# Antibody Fv variants against 4a-hydroxytetrahydrobiopterin dehydratase

The target was 4a-hydroxytetrahydrobiopterin dehydratase from Piscirickettsiaceae: MNERWKLKKKPASLEARFEFNDFEKLRAFLDELAEQADLLDHHPNISFGRGHASVIIYSNSEELTEIDYALAKGIDEGFHRVTAYLQGSES

The starting Fv, numbered sequentially along each chain, was: VH: QVQLVQSGAEVKKPGASVKVSCKASGYIRTIFSLNWMRQAPGQGLEWMGWIFIFFGLLTYADKFQGRVTFTLDTSISTAYMELSRLRSDDTAVYYCARVKFSKNSGASDYWGQGTLVTVSS VL: DVVMTQSPLSLPVTLGQPASISCRSSQSLLSSDGKNYLHWYLQKPGQSPQLLIYLASNRFSGVPDRFSGSGSGTDFTLKISRVEAEDVGVYYCMQTLHAPLTFGQGTKLEIK

Structure prediction before any mutation:
């Protein structure tokens, strides 16, 4: 799980902020996020501005579970797809 | 197949509000996003804002902030744009248009037929 | 705001002849993903705009191959190899990289 995710308690949740260089990438990220949430049937809370999105994944139980971490990973992968310039780049 | 059908023409007085509807064929969440645009008579196109339907997230263009409101009624597959405190320079044809990034990136590919709003004193 | 400037604003063309429309943006539309977020629309008389070209050069579904788009960064061109009567209308370029989303002023194509 990427270090951008902050673990919170009461209630148990994962919280992250995503930054974007342009409005297009932010909107493309929301498409990816919707696909991941639908795939896992686990729906985060979202807020956003012109250059960022804030995501909160609330656990369905008192503690974080595998599905919470799976959603965070899927969202991180979606962010990478949206922001990557060249496939296979080492930078 | 995506069809967007908008409400009919309206005539309003200055200071009033107008609410334009945009009904989607099928389930509205499959549209993903809508842009709202307007076009004054004989003029070019102007972006008013954007709504991401799946999460109910929205952005208003700064020019319209405080006067425009986007809402949804998913039970009838309809999105709404409300513009308040109308002025004569709000006379325009108003459009909703679909955006789905997996299809055509940020391009609006399917447009409603337009709704003429006339603001006259 | 990104200013989109089209030229010419009026384009009379003889039926069957080529046409070319220029669009220039005040900021680069080339994103870090290597794509140009510039799109072309045609608004036929009395109709809604319809998408012709997305991402500078990709034809939208159902668009005839006589339409082509090119360019990168700040300078873009729409070409029609042989103008037909159904091509009459106003052509707009649109950028979607930067908020607010902005359009060119339009180019009115007419058959002379």
């Amino acid at each position: 799980m990427n270090e951008r995710w902050k673990l919170k308690k009461k209630p148990a949740s994962l919280e992250a902020r995503f930054e974007f260089n342009d409005f297009e990438k932010l909107r493309a990220f929301l498409d990816e996020l919707a696909e991941q949430a639908d795939l896992l049937d686990h729906h985060p809370n979202i807020s956003f501005g012109r250059g960022h999105a804030s995501v909160i994944i609330y656990s369905n139980s008192e503690e974080l579970t595998e599905i919470d971490y799976a959603l965070a990973k899927g969202i991180d992968e979606g962010f990478h797809r949206v922001t990557a310039y060249l496939q296979g780049s080492e930078s | 197949q995506v069809q967007l059908v908008q409400s009919g023409a309206e005539v309003k007085k200055p200071g009033a509000s107008v609410k334009v509807s945009c009904k989607a064929s099928g389930y509205i969440r499959t549209i993903f996003s809508l842009n709202w645009m307007r076009q004054a008579p004989g003029q070019g196109l102007e972006w008013m804002g954007w709504i991401f339907i799946f999460f109910g997230l929205l952005t208003y263009a700064d020019k319209f902030q405080g006067r425009v409101t986007f809402t949804l009624d998913t039970s009838i597959s309809t999105a709404y744009m409300e513009l308040s405190r109308l002025r004569s320079d709000d006379t325009a044809v108003y459009y909703c248009a679909r955006v789905k990034f997996s299809k055509n990136s940020g391009a609006s590919d399917y447009w409603g037929q337009g709704t003429l709003v006339t603001v006259s004193s | 705001d990104v200013v989109m400037t089209q030229s010419p604003l009026s384009l009379p063309v003889t039926l069957g002849q080529p046409a070319s429309i220029s669009c220039r943006s005040s900021q680069s539309l080339l994103s870090s993903d290597g794509k140009n977020y510039l799109h072309w629309y045609l608004q036929k008389p009395g109709q809604s705009p319809q998408l012709l070209i997305y991402l500078a050069s990709n034809r939208f579904s159902g668009v005839p191959d006589r339409f082509s788009g090119s360019g990168s960064g700040t300078d873009f061109t729409l070409k029609i190899s042989r103008v037909e009567a159904e091509d009459v209308g106003v052509y707009y370029c649109m950028q979607t990289l930067h908020a607010p989303l902005t359009f060119g002023q339009g180019t009115k194509l007419e058959i002379k």

All structures and binding effects described here were predicted by computation, not measured.

## Round 1

VL aspartate 33 to isoleucine (CDR-L1) and VL alanine 99 to tryptophan (CDR-L3) together made predicted binding much weaker. VL Asp33 had formed a salt bridge with target Lys25, and VL Ala99 had rested against target Phe23. Tryptophan may have been too bulky, but the variant could not be placed reliably, leaving the cause uncertain.

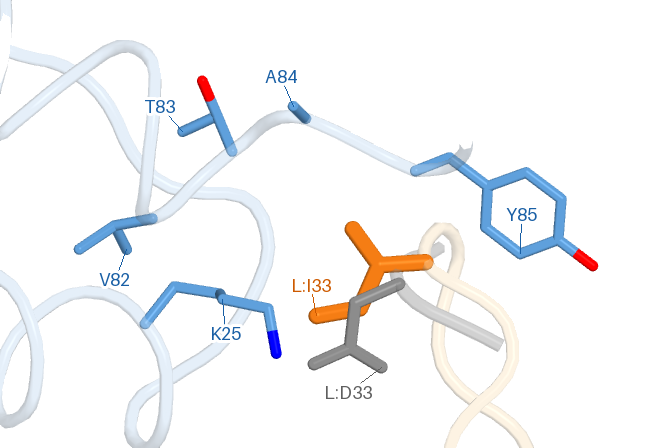
VL aspartate 33 to isoleucine, overlaid on the baseline pose near target Lys25 and Tyr85, with the old side chain gray, the new orange and target residues blue. Here and below, any dashes link polar atoms that lie close in one sampled model; the text goes by what most predictions agree on, which may be fewer bonds.

## Round 2

With VH leucine 58 to lysine (CDR-H2) and VL aspartate 33 to asparagine, the Fv was predicted to bind far worse. VH Leu58 had only grazed target Phe48, while asparagine removed the charge facing target Lys25. No dependable complex emerged, and neither mutation could be blamed alone.

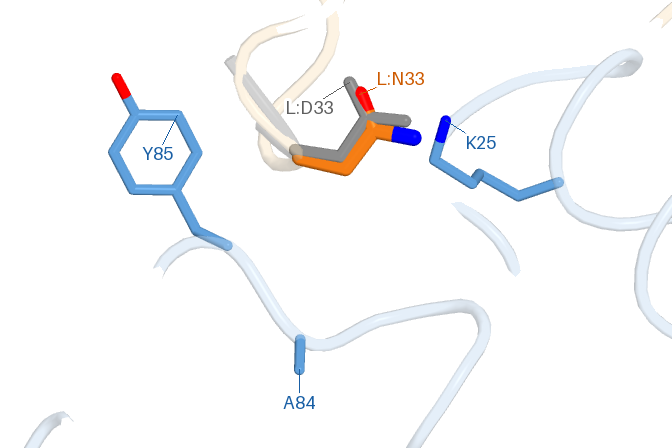
VL aspartate 33 to asparagine, overlaid on the baseline pose near target Lys25, Ala84 and Tyr85.

## Round 3

VH leucine 58 to aspartate gave much stronger predicted binding and became the baseline. The position still barely reached target Phe48, so the benefit was probably indirect. Salt bridges appeared from VH Arg29 to target Asp38 and from VH Lys100 to target Asp31, and VH Ile31 met target Asp38. VH Phe101 lost its backbone hydrogen bond to target Asp31.

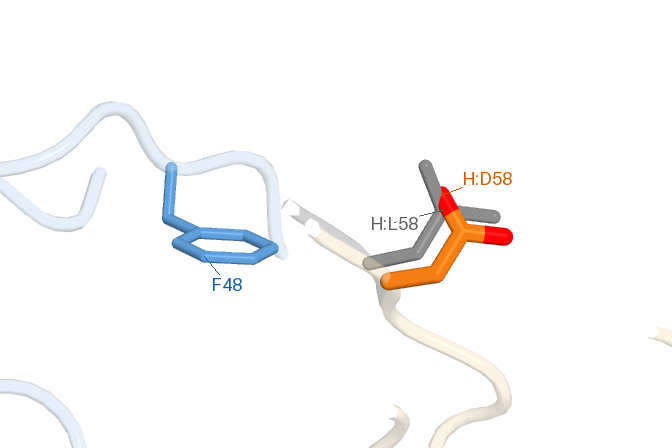
VH leucine 58 to aspartate, beside target Phe48.

## Round 4

Pairing VH arginine 29 to lysine (CDR-H1) with VL leucine 97 to tyrosine (CDR-L3) was predicted to be severely damaging. Arginine's broad charged group had bridged target Glu35 and Asp38, whereas lysine reached only Asp38. VL Tyr97 still lay against target Asp22 but lacked the backbone hydrogen bond to target Phe23, which also lost contact with VH Trp47 and Thr59.

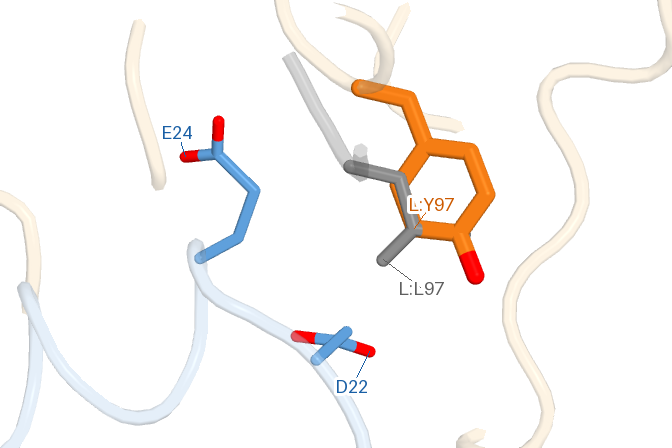
VL leucine 97 to tyrosine, with target Asp22 and Glu24.

## Round 5

VH arginine 29 to tyrosine, with VL tyrosine 37 to serine (CDR-L1), weakened predicted binding. Uncharged VH Tyr29 lost both salt bridges, and VH Ile31 left the target helix. VL Ser37 hydrogen-bonded to target Glu24, but the longer tyrosine had both packed there and bonded to target Lys25. Losses on either chain could have mattered.

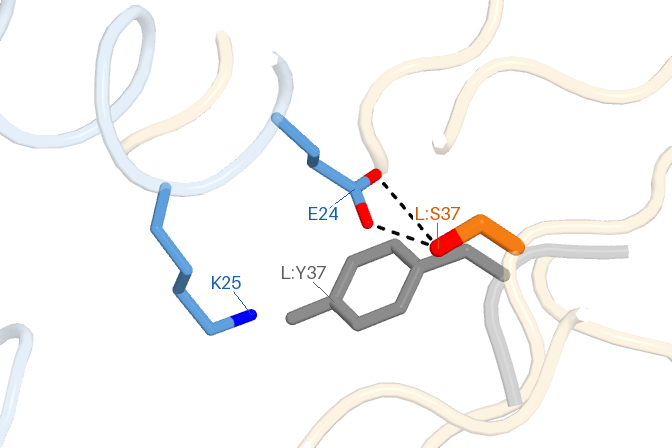
VL tyrosine 37 to serine, with target Glu24 and Lys25.

## Round 6

The variant carrying VH phenylalanine 32 to arginine (CDR-H1) and VH aspartate 58 to lysine was expected to be a stronger binder, and became the baseline. Where phenylalanine had scarcely touched target Asp31, arginine bonded to its backbone and formed salt bridges with it and target Glu35. VH Lys58 stayed peripheral, while VH Arg29 and Ile31 lost some contacts. A positive charge plausibly suited this acidic helix, although the pair did not isolate that effect.

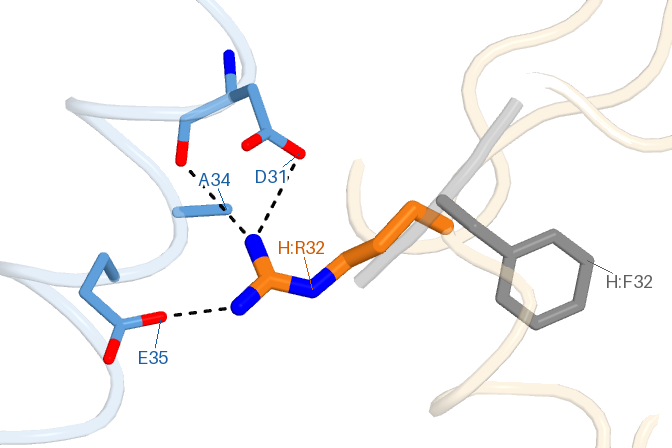
VH phenylalanine 32 to arginine, with target Asp31, Ala34 and Glu35.

## Round 7

Predicted binding was weaker after VH arginine 32 to asparagine. The short, neutral amide hydrogen-bonded to target Asp31 but could replace neither salt bridge. New contacts elsewhere, including a backbone hydrogen bond from VH Gly106 to target Glu24, apparently fell short of compensating.

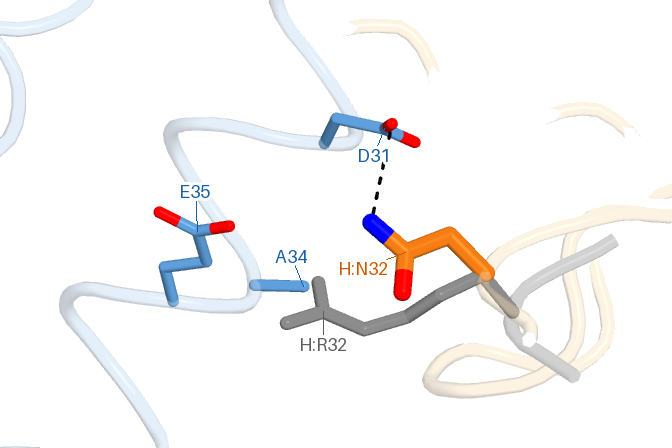
VH arginine 32 to asparagine, facing target Asp31, Ala34 and Glu35.

## Round 8

VH phenylalanine 101 to aspartate (CDR-H3) and VL serine 31 to tryptophan (CDR-L1) were together predicted to be highly damaging. The phenylalanine had covered target Glu24, Arg27, Ala28 and Asp31, and the serine had hydrogen-bonded to target Asp22. Charge repulsion or crowding was possible, but there was no trustworthy model to show either.

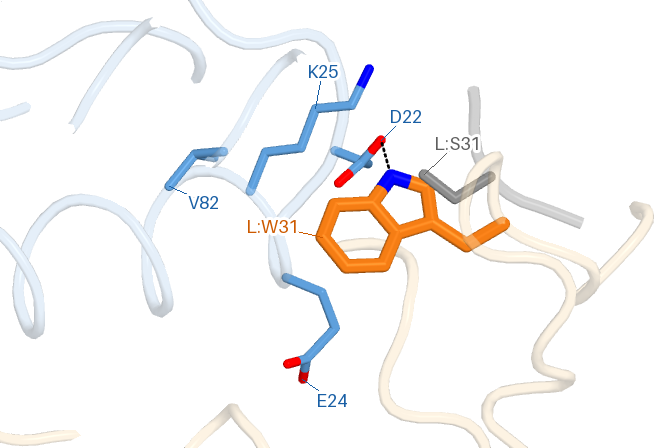
VL serine 31 to tryptophan, near target Asp22, Glu24 and Lys25.

## Round 9

VH asparagine 35 to aspartate (CDR-H1) was predicted to be tolerated, and the baseline stood. A marginal contact with target Arg27 became a salt bridge, but VL Thr96 and Leu101 lost their contacts with that arginine, and VH Phe101 left target Glu24. Gain and losses seemed to cancel.

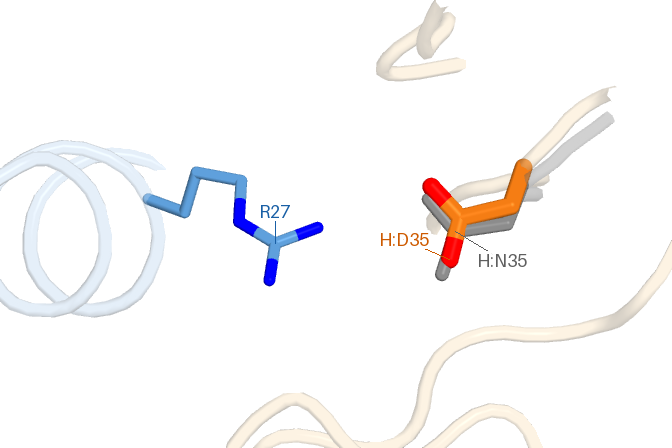
VH asparagine 35 to aspartate, beside target Arg27.

## Round 10

An Fv with VL tyrosine 37 to leucine was predicted to bind much worse. Leucine still touched target Glu24 but had no hydroxyl to offer target Lys25, which bonded to VL Ser32 instead. VH Phe101 also lost packing against target Glu24 and Ala28, suggesting that the tyrosine helped seat neighboring residues.

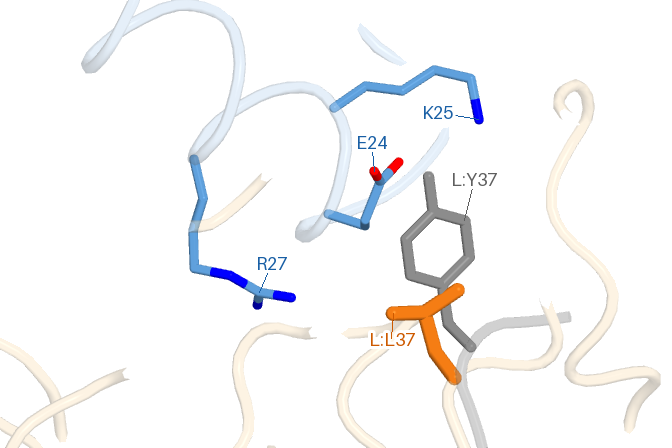
VL tyrosine 37 to leucine, with target Glu24, Lys25 and Arg27.

## Round 11

VH phenylalanine 52 to tryptophan (CDR-H2) made predicted binding far weaker. The larger ring kept contact with target Leu30 and Ala34 but lost target Asp31, whose salt bridge to VH Arg32 also disappeared. Extra bulk probably fitted poorly against this helix.

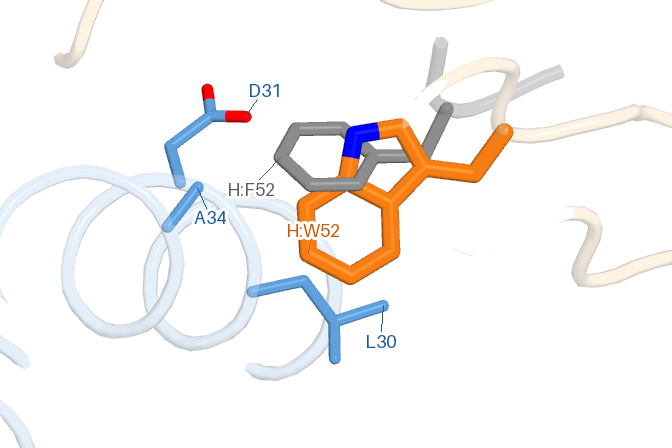
VH phenylalanine 52 to tryptophan, with target Leu30, Asp31 and Ala34.

## Round 12

Combining VH arginine 32 to histidine with VL serine 57 to glutamine (CDR-L2) was expected to give a much weaker binder. Like asparagine, histidine hydrogen-bonded to target Asp31 without forming salt bridges. VL position 57 made no lasting target contact in either form, leaving the arginine's removal as the likelier, though unproven, cause.

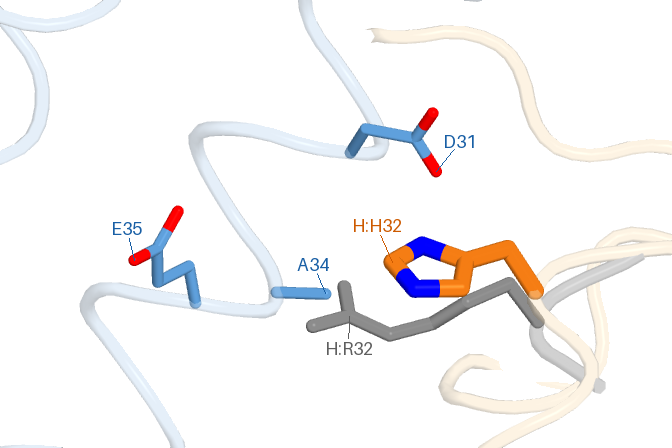
VH arginine 32 to histidine, near target Asp31, Ala34 and Glu35.

## Round 13

VH phenylalanine 52 to histidine and VH lysine 100 to methionine (CDR-H3) were jointly predicted to be advantageous, and both entered the baseline. Histidine stayed against target Leu30 and hydrogen-bonded to target Asp31, so a compact polar ring may have suited this boundary between nonpolar and acidic surface. VH Trp50 and Phe54 gained contacts with target Phe23 and Ala37, respectively, although VH Arg32 lost its salt bridge to target Asp31. Neither residue at VH position 100 steadily touched the target, but an indirect contribution remained possible.

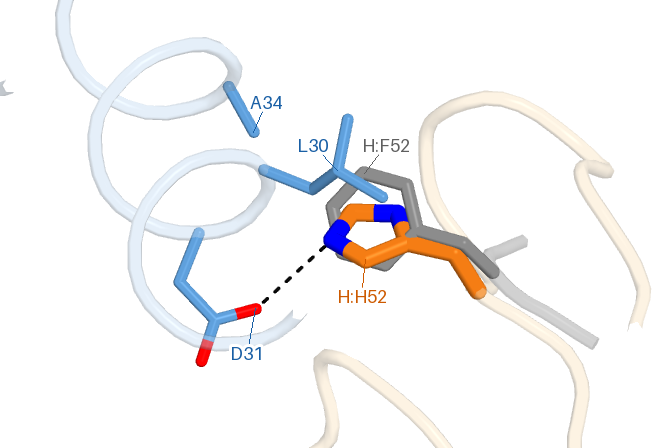
VH phenylalanine 52 to histidine, facing target Leu30, Asp31 and Ala34.

## Round 14

VH phenylalanine 101 to arginine left predicted binding about the same and was not kept. By now the phenylalanine only brushed target Glu35, with which arginine formed a salt bridge. Some contacts with target Phe23 and Arg27 returned, while VH Val99 left Arg27. The contacts did not clearly explain the absence of a gain.

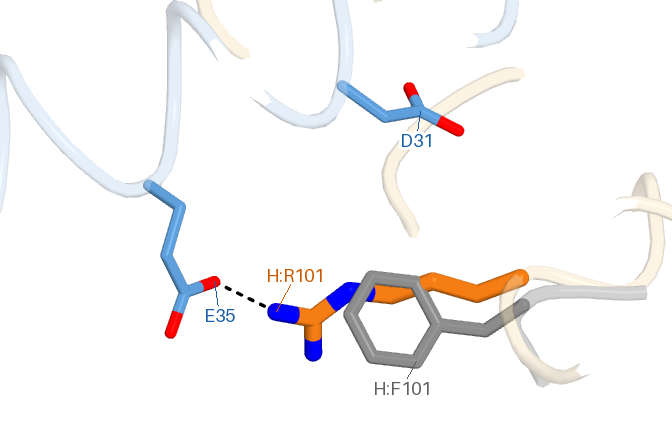
VH phenylalanine 101 to arginine, with target Asp31 and Glu35.

## Round 15

Tested alone, VL aspartate 33 to asparagine was predicted to be tolerated, leaving the baseline unchanged. The salt bridge to target Lys25 and backbone hydrogen bond to target Leu86 vanished, as did the bond from VL Tyr37 to that lysine. These interactions thus seemed dispensable in this background, cautioning against attributing rounds 1, 2 or 10 simply to a lost Lys25 contact.

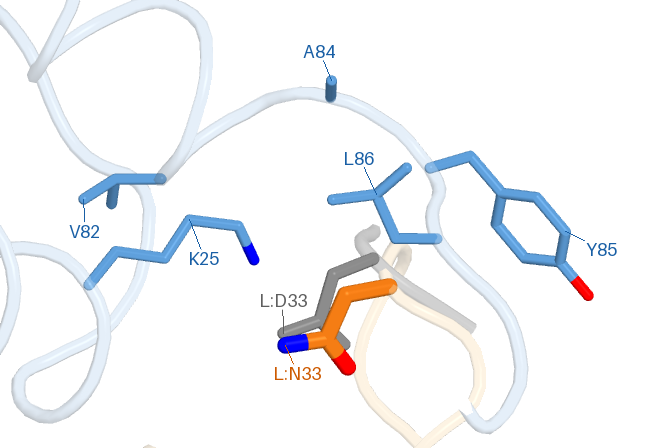
VL aspartate 33 to asparagine, near target Lys25, Ala84 and Leu86.

## Round 16

After VL serine 31 to lysine, predicted binding was much weaker. The hydrogen bond to target Asp22 gave way to a salt bridge with target Glu24 and packing against target Lys25, which lost its bonds to VL Asp33 and Tyr37. The long, positive side chain may have unsettled the loop despite adding contacts nearby.

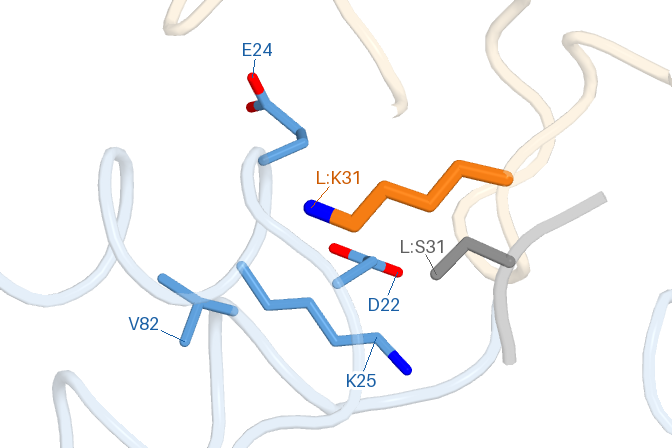
VL serine 31 to lysine, with target Asp22, Glu24 and Lys25.

## What the predictions favored

The best design came from round 13, carried VH Arg32, His52, Lys58 and Met100, and was predicted to bind far better than the start: VH: QVQLVQSGAEVKKPGASVKVSCKASGYIRTIRSLNWMRQAPGQGLEWMGWIHIFFGLKTYADKFQGRVTFTLDTSISTAYMELSRLRSDDTAVYYCARVMFSKNSGASDYWGQGTLVTVSS VL: DVVMTQSPLSLPVTLGQPASISCRSSQSLLSSDGKNYLHWYLQKPGQSPQLLIYLASNRFSGVPDRFSGSGSGTDFTLKISRVEAEDVGVYYCMQTLHAPLTFGQGTKLEIK

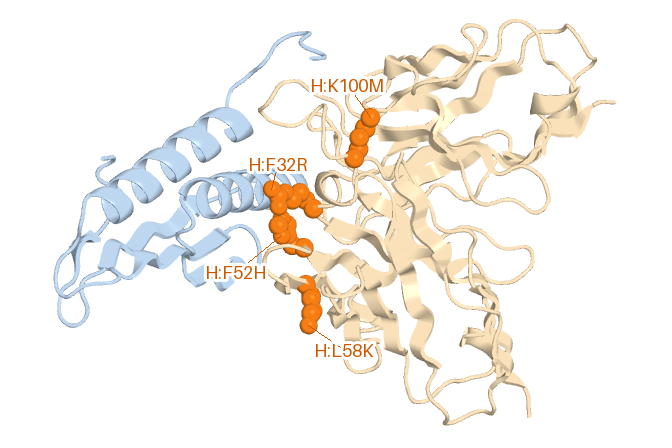
The final complex, with the target pale blue, the Fv pale orange and side chains differing from the start as orange spheres.

In this confidently modelled interface, the large nonpolar side chains of VH Trp50, Phe54, Phe55 and Leu57 covered a patch including target Phe23, Leu30, Ala34, Ile46 and Phe48, though none of the four was varied. Beside them, the predictions favored arginine at VH 32, reaching target Glu35, and a modest ring at VH 52, best as histidine alongside VH Met100. In VL, they favored small, polar Ser31 beside target Asp22 and aromatic Tyr37 against target Glu24 and Lys25, with VL Leu97 and Ala99 retained around target Asp22 and Phe23.

The predictions disfavored tryptophan at VH 52, shorter neutral replacements for VH Arg32, long or bulky residues at VL 31, and loss of the VL Tyr37 ring. An added salt bridge did not by itself ensure stronger predicted binding.